Designing a minibinder against a Giardia HMG box protein

The target is an HMG box domain-containing protein from Giardia intestinalis, and the sequence used here may be one domain of it.

Target sequence: MTRQKDLKSKPVKPLTAFFIYFKEQSVGMTEKSTIEKGRILGQKWKELSDKERQHYYDIYEKNMKAYSTDIANWYHAHPEDKIADEEKAMNAKHKNKAKQNIAREKEVAMFFAIGHMRKHAMLTGDTLEYNEKLAKILKSRFYMLSDADKHVWEKFWHKMDPTKQEEIISLYKSWKGIKSSTK

The binder is a 91-residue helical miniprotein.

Starting design: MRRRRARAAFRLLLNGDSEEAEELLEIFVDALERGDEELAEAILEELVERGYIDPNDPGELESVFDFVDLRVARRAYNVFRRVEERVARRR

In silico complex, binder last:
Amino acid sequence: MTRQKDLKSKPVKPLTAFFIYFKEQSVGMTEKSTIEKGRILGQKWKELSDKERQHYYDIYEKNMKAYSTDIANWYHAHPEDKIADEEKAMNAKHKNKAKQNIAREKEVAMFFAIGHMRKHAMLTGDTLEYNEKLAKILKSRFYMLSDADKHVWEKFWHKMDPTKQEEIISLYKSWKGIKSSTK
Amino acid sequence: MRRRRARAAFRLLLNGDSEEAEELLEIFVDALERGDEELAEAILEELVERGYIDPNDPGELESVFDFVDLRVARRAYNVFRRVEERVARRR
């Protein structure tokens, strides 16, 4: 029996279907820059027929089946690696989801607060001014909304023209003194 | 000029020093700048599967906002979220 059946290092996950295609097609493109390859091959991948793309998914799935066997054998021989990887994946999943949710909700809460301060200014005839106490109350009210109501505000924010989103974010940062050039 | 600055910012997310990782990152940043989220997503998925980027703790992703256009940063958030969800479902 050859020593090639013995796993000498932790198995590595196989290439994705798109990247199998990318590497295959890149062979004849030595004169193209990396960006040019990405743009060309990204577009060509989109233009492949379903059957042509399925060829690459079939290769990927075959490679993943082999990897699943190899990683299972590795974990049998190295149970400490299995435990560590499972903990890492669970912690990373919770941490990343929490970070992304916090950042996303923070932007929408800001938008909610600015919208209500603008409505207040319009109803009272006042100029729009930053009021830290009012902003904290309004952000708190956003976080107390039902998931359905939060979703409505989230949809409004994400459908807004990106230039207008930038203006609102810039206004908020200006109010908080986050710009590096401010004195 | 701005392309070099954005690539330098996103490089902070890379684990290790690999020519392949640098090439993939270059394509990723260009796709984000052009608004091609589909390509950016495909490239990020490969970066994650290779272990070059940790989708669950990208480190200083929030700090990248200081060095890139806000639209690029938002696209990156959206793409990261979708890749993380897809990778998690495979587990």
């Amino acid at each position: 029996m050859t020593r090639q059946k013995d796993l000498k290092s932790k198995p590595v996950k196989p290439l994705t279907a798109f990247f199998i295609y990318f590497k295959e097609q890149s062979v004849g493109m030595t004169e193209k820059s990396t960006i040019e390859k990405g743009r060309i091959l990204g577009q060509k991948w989109k233009e492949l027929s379903d059957k042509e793309r399925q060829h690459y998914y079939d290769i990927y799935e075959k490679n993943m089946k082999a990897y699943s066997t190899d990683i299972a054998n590795w974990y049998h021989a190295h149970p400490e690696d299995k435990i560590a990887d499972e903990e890492k994946a669970m912690n990373a999943k919770h941490k990343n989801k929490a970070k992304q949710n916090i950042a996303r909700e923070k932007e929408v809460a800001m938008f909610f607060a600015i919208g209500h301060m603008r409505k207040h200014a319009m109803l009272t005839g006042d100029t729009l001014e930053y009021n830290e106490k009012l902003a904290k109350i309004l952000k708190s009210r956003f976080y107390m909304l039902s998931d359905a109501d939060k979703h409505v505000w989230e949809k409004f924010w994400h459908k807004m023209d990106p230039t207008k989103q930038e203006e609102i974010i810039s206004l908020y940062k200006s109010w908080k003194g986050i710009k590096s050039s401010t004195k | 000029m701005r392309r070099r600055r954005a690539r330098a910012a996103f490089r902070l997310l890379l684990n290790g020093d690999s020519e392949e990782a640098e090439e993939l990152l270059e394509i990723f940043v260009d796709a984000l700048e052009r608004g091609d989220e589909e390509l950016a997503e495909a490239i990020l998925e490969e970066l994650v599967e290779r272990g070059y980027i940790d989708p669950n703790d990208p480190g200083e992703l929030e700090s990248v906002f200081d060095f890139v256009d806000l639209r690029v940063a938002r696209r990156a958030y959206n793409v990261f979220r979708r890749v993380e969800e897809r990778v998690a479902r495979r587990r």

The site has two regions. In the first, binder helices 2 and 3 cover the target's aromatic F18, F19 and F22, bordered by T34, I35, the basic R39 and K46, and a loop from K13 to T16. In the second, later parts of the binder reach target helices around N96, K99 and I169. All structures and binding outcomes here are predictions, with no affinity measurements behind them.

Each variant is made from, and compared with, the reference: the best design so far, initially the starting design. Mutations are always in the binder.

1. There is reason to expect that A42→N makes binding to the target much stronger. On helix 3, both alanine and asparagine lie against the target's F18. The larger amide side chain may fill the space beside the ring better, but an unchanged partner does little to explain so large a gain. This variant becomes the reference.

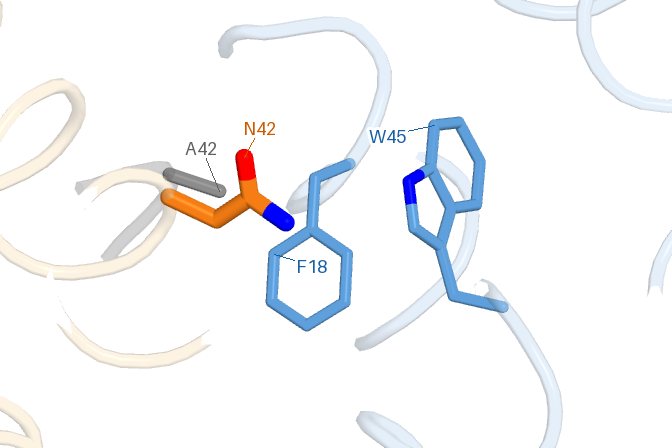
A42→N beside the target's F18 and W45, with the old side chain in gray, the new one in orange and target residues in blue. Dashes in these pictures mark polar contacts in a single prediction; the text follows the consensus of the predictions, so the two can differ.

2. With L24→I, I27→T and L70→Y, predicted engagement with the target fades. On helix 2, I24 keeps leucine's contact with the target's F19. I27 rested against the target's F22, T34 and G38, whereas the smaller, polar threonine loses F22 and only grazes T34, I35 and G38. On helix 5, tyrosine gives up leucine's contacts with the target's I169 and K173. Reduced hydrophobic packing is a plausible cause, though no mutation can be singled out. The reference stands.

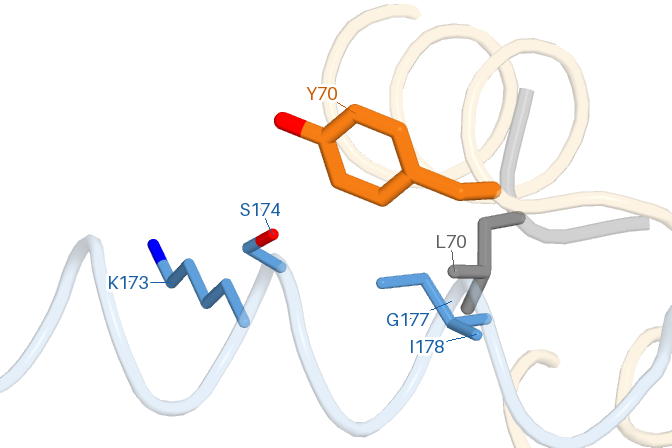
L70→Y near the target's K173, S174, G177 and I178, with the old binder laid onto the new pose.

3. Provided R5→Y, P55→N and D57→Q are present together, the binder's grip is predicted to stay about the same. Neither residue at position 5 makes steady target contact, and loop position 55 loses only a glancing touch with the target's N96. As the pose shifts, position 57 trades a salt bridge with the target's K99 for packing against N96. That bridge appears replaceable, but the mutations are not kept.

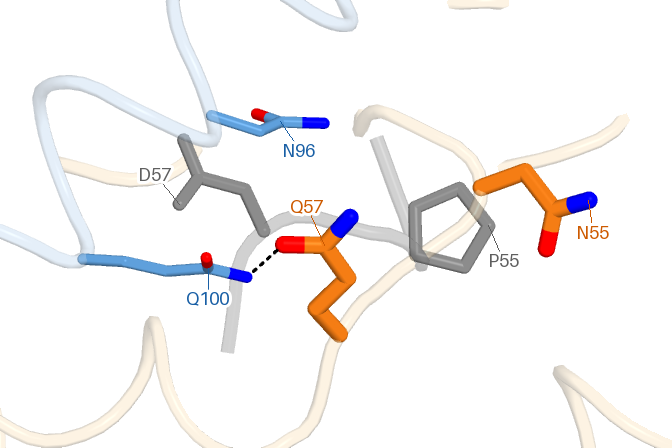
D57→Q and P55→N near the target's N96 and Q100, with the old binder laid onto the new pose.

4. Combining R5→Y, D30→Y and E62→Y can be expected to weaken binding. Position 5 again stays clear of the target. On helix 4, Y62 turns a marginal contact into packing against the target's A103, K106 and E107, plus a hydrogen bond to E107. On helix 2, Y30 still touches the target's I35 and R39 but cannot form aspartate's salt bridge to R39. That loss may outweigh the new contacts, and the reference is unchanged.

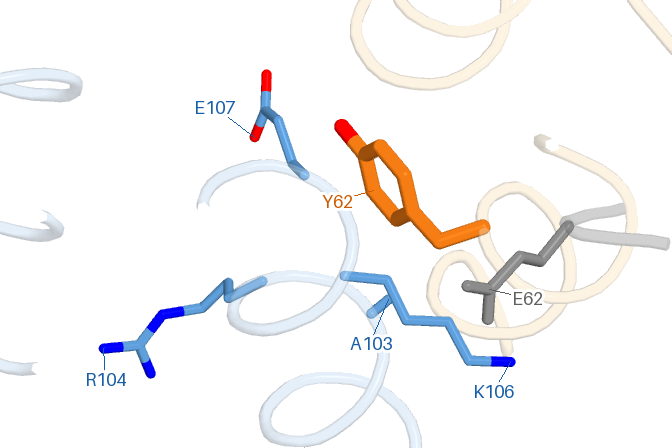
E62→Y with the target's A103, R104, K106 and E107.

5. With D30→Y alone, the variant's engagement with the target likely fades. Tyrosine again packs against the target's I35 and R39 in place of the salt bridge, and the binder's R34 loses contact with R39. This mutation is therefore enough for a predicted loss, which suggests that a small carboxylate suits this basic spot better than a bulky neutral ring. D30 stays.

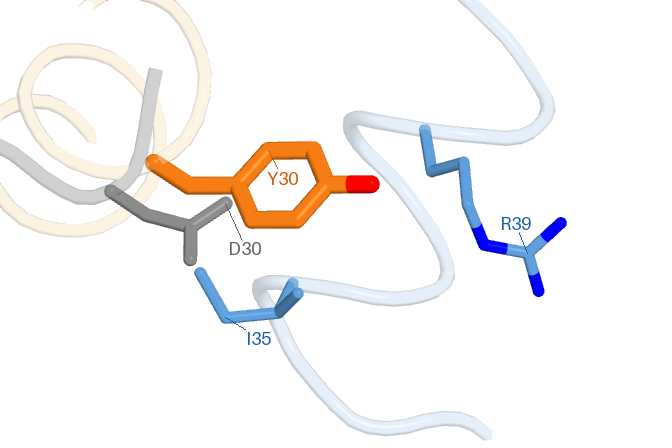
D30→Y with the target's I35 and R39.

6. Provided E49→A, R50→Q and L70→K are all present, the binder's hold is predicted to tighten. On helix 3, alanine gives up the salt bridge to the target's K13. Glutamine, like the arginine it replaces, hydrogen-bonds to the target's K13 and P14, and being neutral it may sit more comfortably beside a lysine. K70 loses leucine's packing against the target's I169 and K173. The binder also adopts a different pose, so the gain cannot be assigned to one change. All three mutations enter the reference.

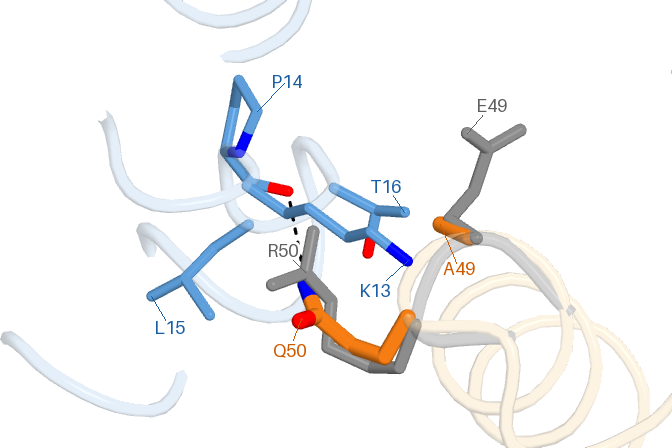
R50→Q and E49→A beside the target's K13, P14, L15 and T16, with the old binder laid onto the new pose.

7. There is reason to expect that R34→E makes binding neither stronger nor weaker. On helix 2, arginine lies against the target's R39, positive beside positive, and glutamate converts this into a salt bridge. Perhaps the binder's D30 already satisfies R39, leaving little for a second acid to add. The reference keeps R34.

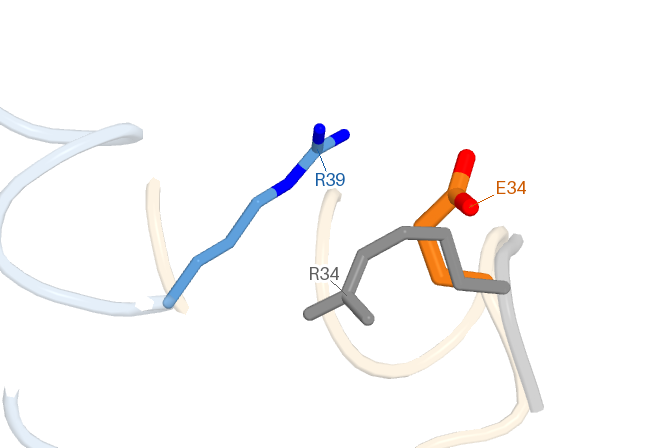
R34→E beside the target's R39.

8. The R5→Q variant's engagement with the target likely remains steady. In the current reference, R5 on helix 1 hydrogen-bonds to the target's Q165, while glutamine makes no lasting contact and the pose shifts. The bond seems to contribute little, and the mutation is not carried forward.

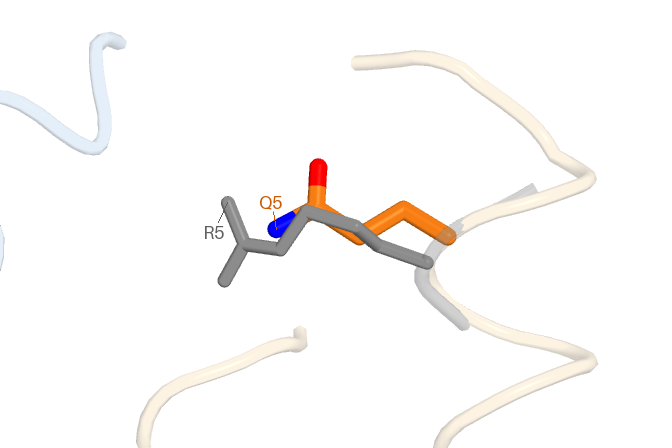
R5→Q, with the old binder laid onto the new pose and no target residue close enough to be drawn.

9. Provided D66→L is present, the binder's grip is expected to hold at about the same level. This loop position moves from the target's H158 to E107 and I169, the latter a natural partner for leucine. In the shifted pose, the binder's V68 gains a backbone hydrogen bond with the target's K173, while binder residues R5, L12 and F67 each lose a contact. Gains and losses may cancel, and D66 is retained.

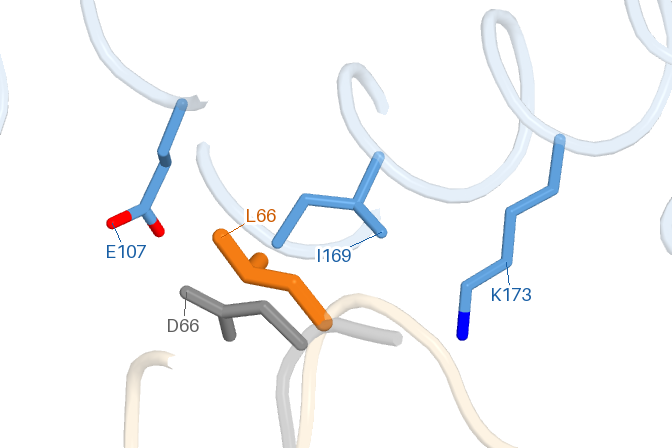
D66→L near the target's E107, I169 and K173, with the old binder laid onto the new pose.

10. D36→Q can be expected to leave binding strength about where it is. In the loop between helices 2 and 3, aspartate forms a salt bridge with the target's K46, and glutamine makes no steady contact. Exposed charge pairs compete with water and often add little, which may be the case here. The reference stands.

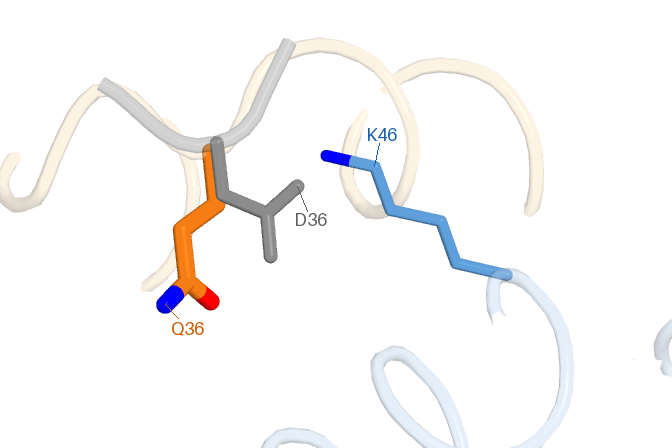
D36→Q near the target's K46.

11. The I27→M variant's engagement with the target likely intensifies. Isoleucine touches the target's F22, T34 and G38, whereas methionine exchanges G38 for F19. Its longer, flexible side chain now meets two aromatic rings, a plausible source of the gain. The pose also shifts: the binder's F65 gains packing against the target's I169 and a backbone hydrogen bond with K173, while binder residues R5, L12 and F67 lose contacts. M27 joins the reference.

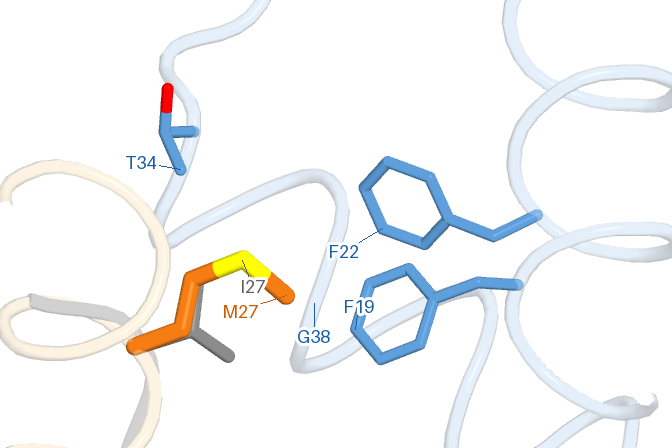
I27→M among the target's F19, F22, T34 and G38, with the old binder laid onto the new pose.

12. Provided R34→E is added to this new reference, the predicted hold stays much the same. A salt bridge with the target's R39 again replaces the like-charge pairing, while the pose shifts and the binder's F65 loses its contacts with the target's I169 and K173. In neither background does this charge reversal bring a predicted benefit, so R34 remains.

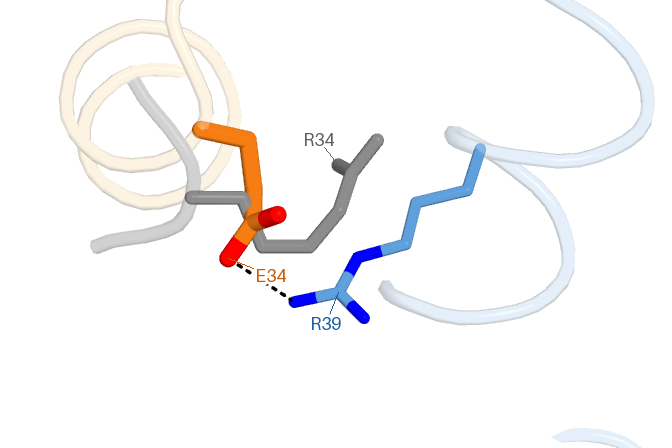
R34→E next to the target's R39.

13. There is reason to expect that Q50→R, F65→L and K70→E together make binding weaker. Arginine keeps the hydrogen bonds to the backbone of the target's K13 and P14 but restores a positive charge there. On helix 4, L65 loses phenylalanine's contacts with the target's I169 and K173, and E70 loses lysine's faint touch with S170 and K173. The pose shifts as well. Since variant 12 tolerates losing the F65 contacts, they may not explain this result. None of the mutations is kept.

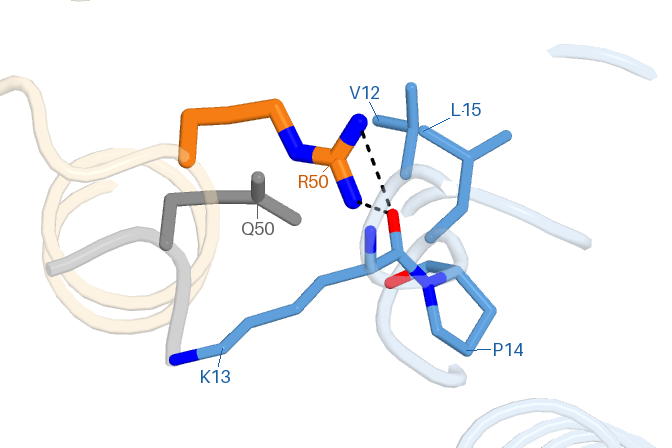
Q50→R beside the target's V12, K13, P14 and L15.

14. With M1→S, D30→E and V68→N, engagement with the target likely fades. Position 1 has no steady contact before or after, and E30 preserves both the packing against the target's I35 and the salt bridge with R39. Loop position 68 loses its backbone hydrogen bond with the target's K173. In the shifted pose, the binder's F65 also lets go, and its Q50 loses the bond to the target's K13. These scattered losses may add up, but the responsible mutation is unresolved. The reference stands.

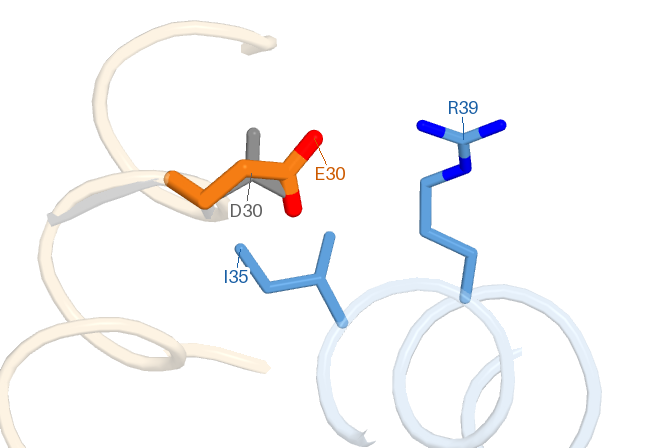
D30→E with the target's I35 and R39, with the old binder laid onto the new pose.

15. Provided I43→M is present, the binder's hold is predicted to loosen. On helix 3, isoleucine packs against the target's F19, and methionine reaches both F18 and F19. However, the pose shifts and the binder's F65 loses the target's I169. Touching another ring is no guarantee of a better fit, and the compact, branched isoleucine may seat this helix better. I43 stays.

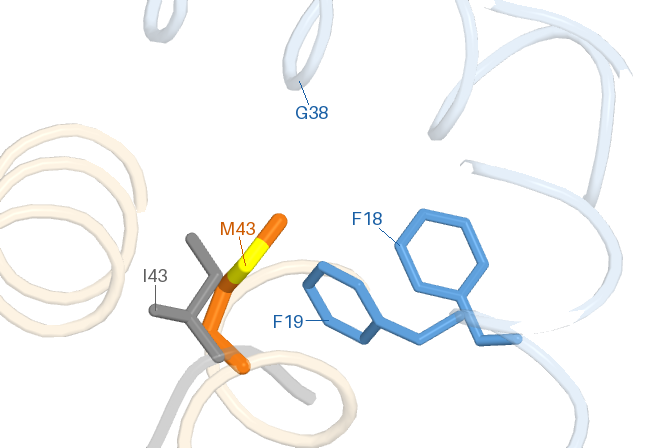
I43→M with the target's F18, F19 and G38.

The best design overall is variant 11, which carries I27→M, A42→N, E49→A, R50→Q and L70→K. It is predicted to bind far better than the starting design, and its modelled interface is a confident one.

Final design: MRRRRARAAFRLLLNGDSEEAEELLEMFVDALERGDEELAENILEELVAQGYIDPNDPGELESVFDFVDKRVARRAYNVFRRVEERVARRR

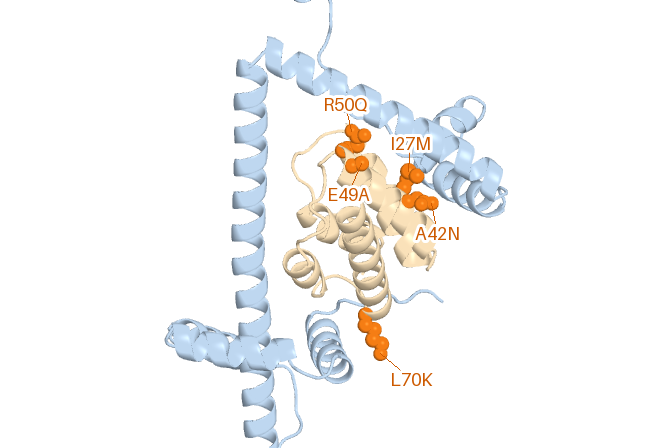
The whole final complex, with the target in pale blue, the binder in pale orange and side chains that differ from the start as orange spheres.

The predictions favor a binder that closely covers the target's F18, F19 and F22. Binder L24, M27, L39 and I43 supply the hydrophobic surface, with methionine preferred to isoleucine at 27 and the reverse at 43. Asparagine at 42, against F18, gives the largest predicted step, for reasons that remain unclear.

Around this core, the models favor aspartate at binder position 30, facing the target's R39. The binder's E46 and Q50 hydrogen-bond to the target's K13–T16 loop, though E46 is never varied and Q50 is supported only together with A49 and K70. In the second region, the binder's F65 and V68 meet the target's I169 and K173, but neither is mutated alone.

The predictions argue against tyrosine at 30 and methionine at 43 and, less directly, against a small polar residue at 27. They offer no reward for adding a salt bridge at 34, and no clear penalty for removing the one at 36.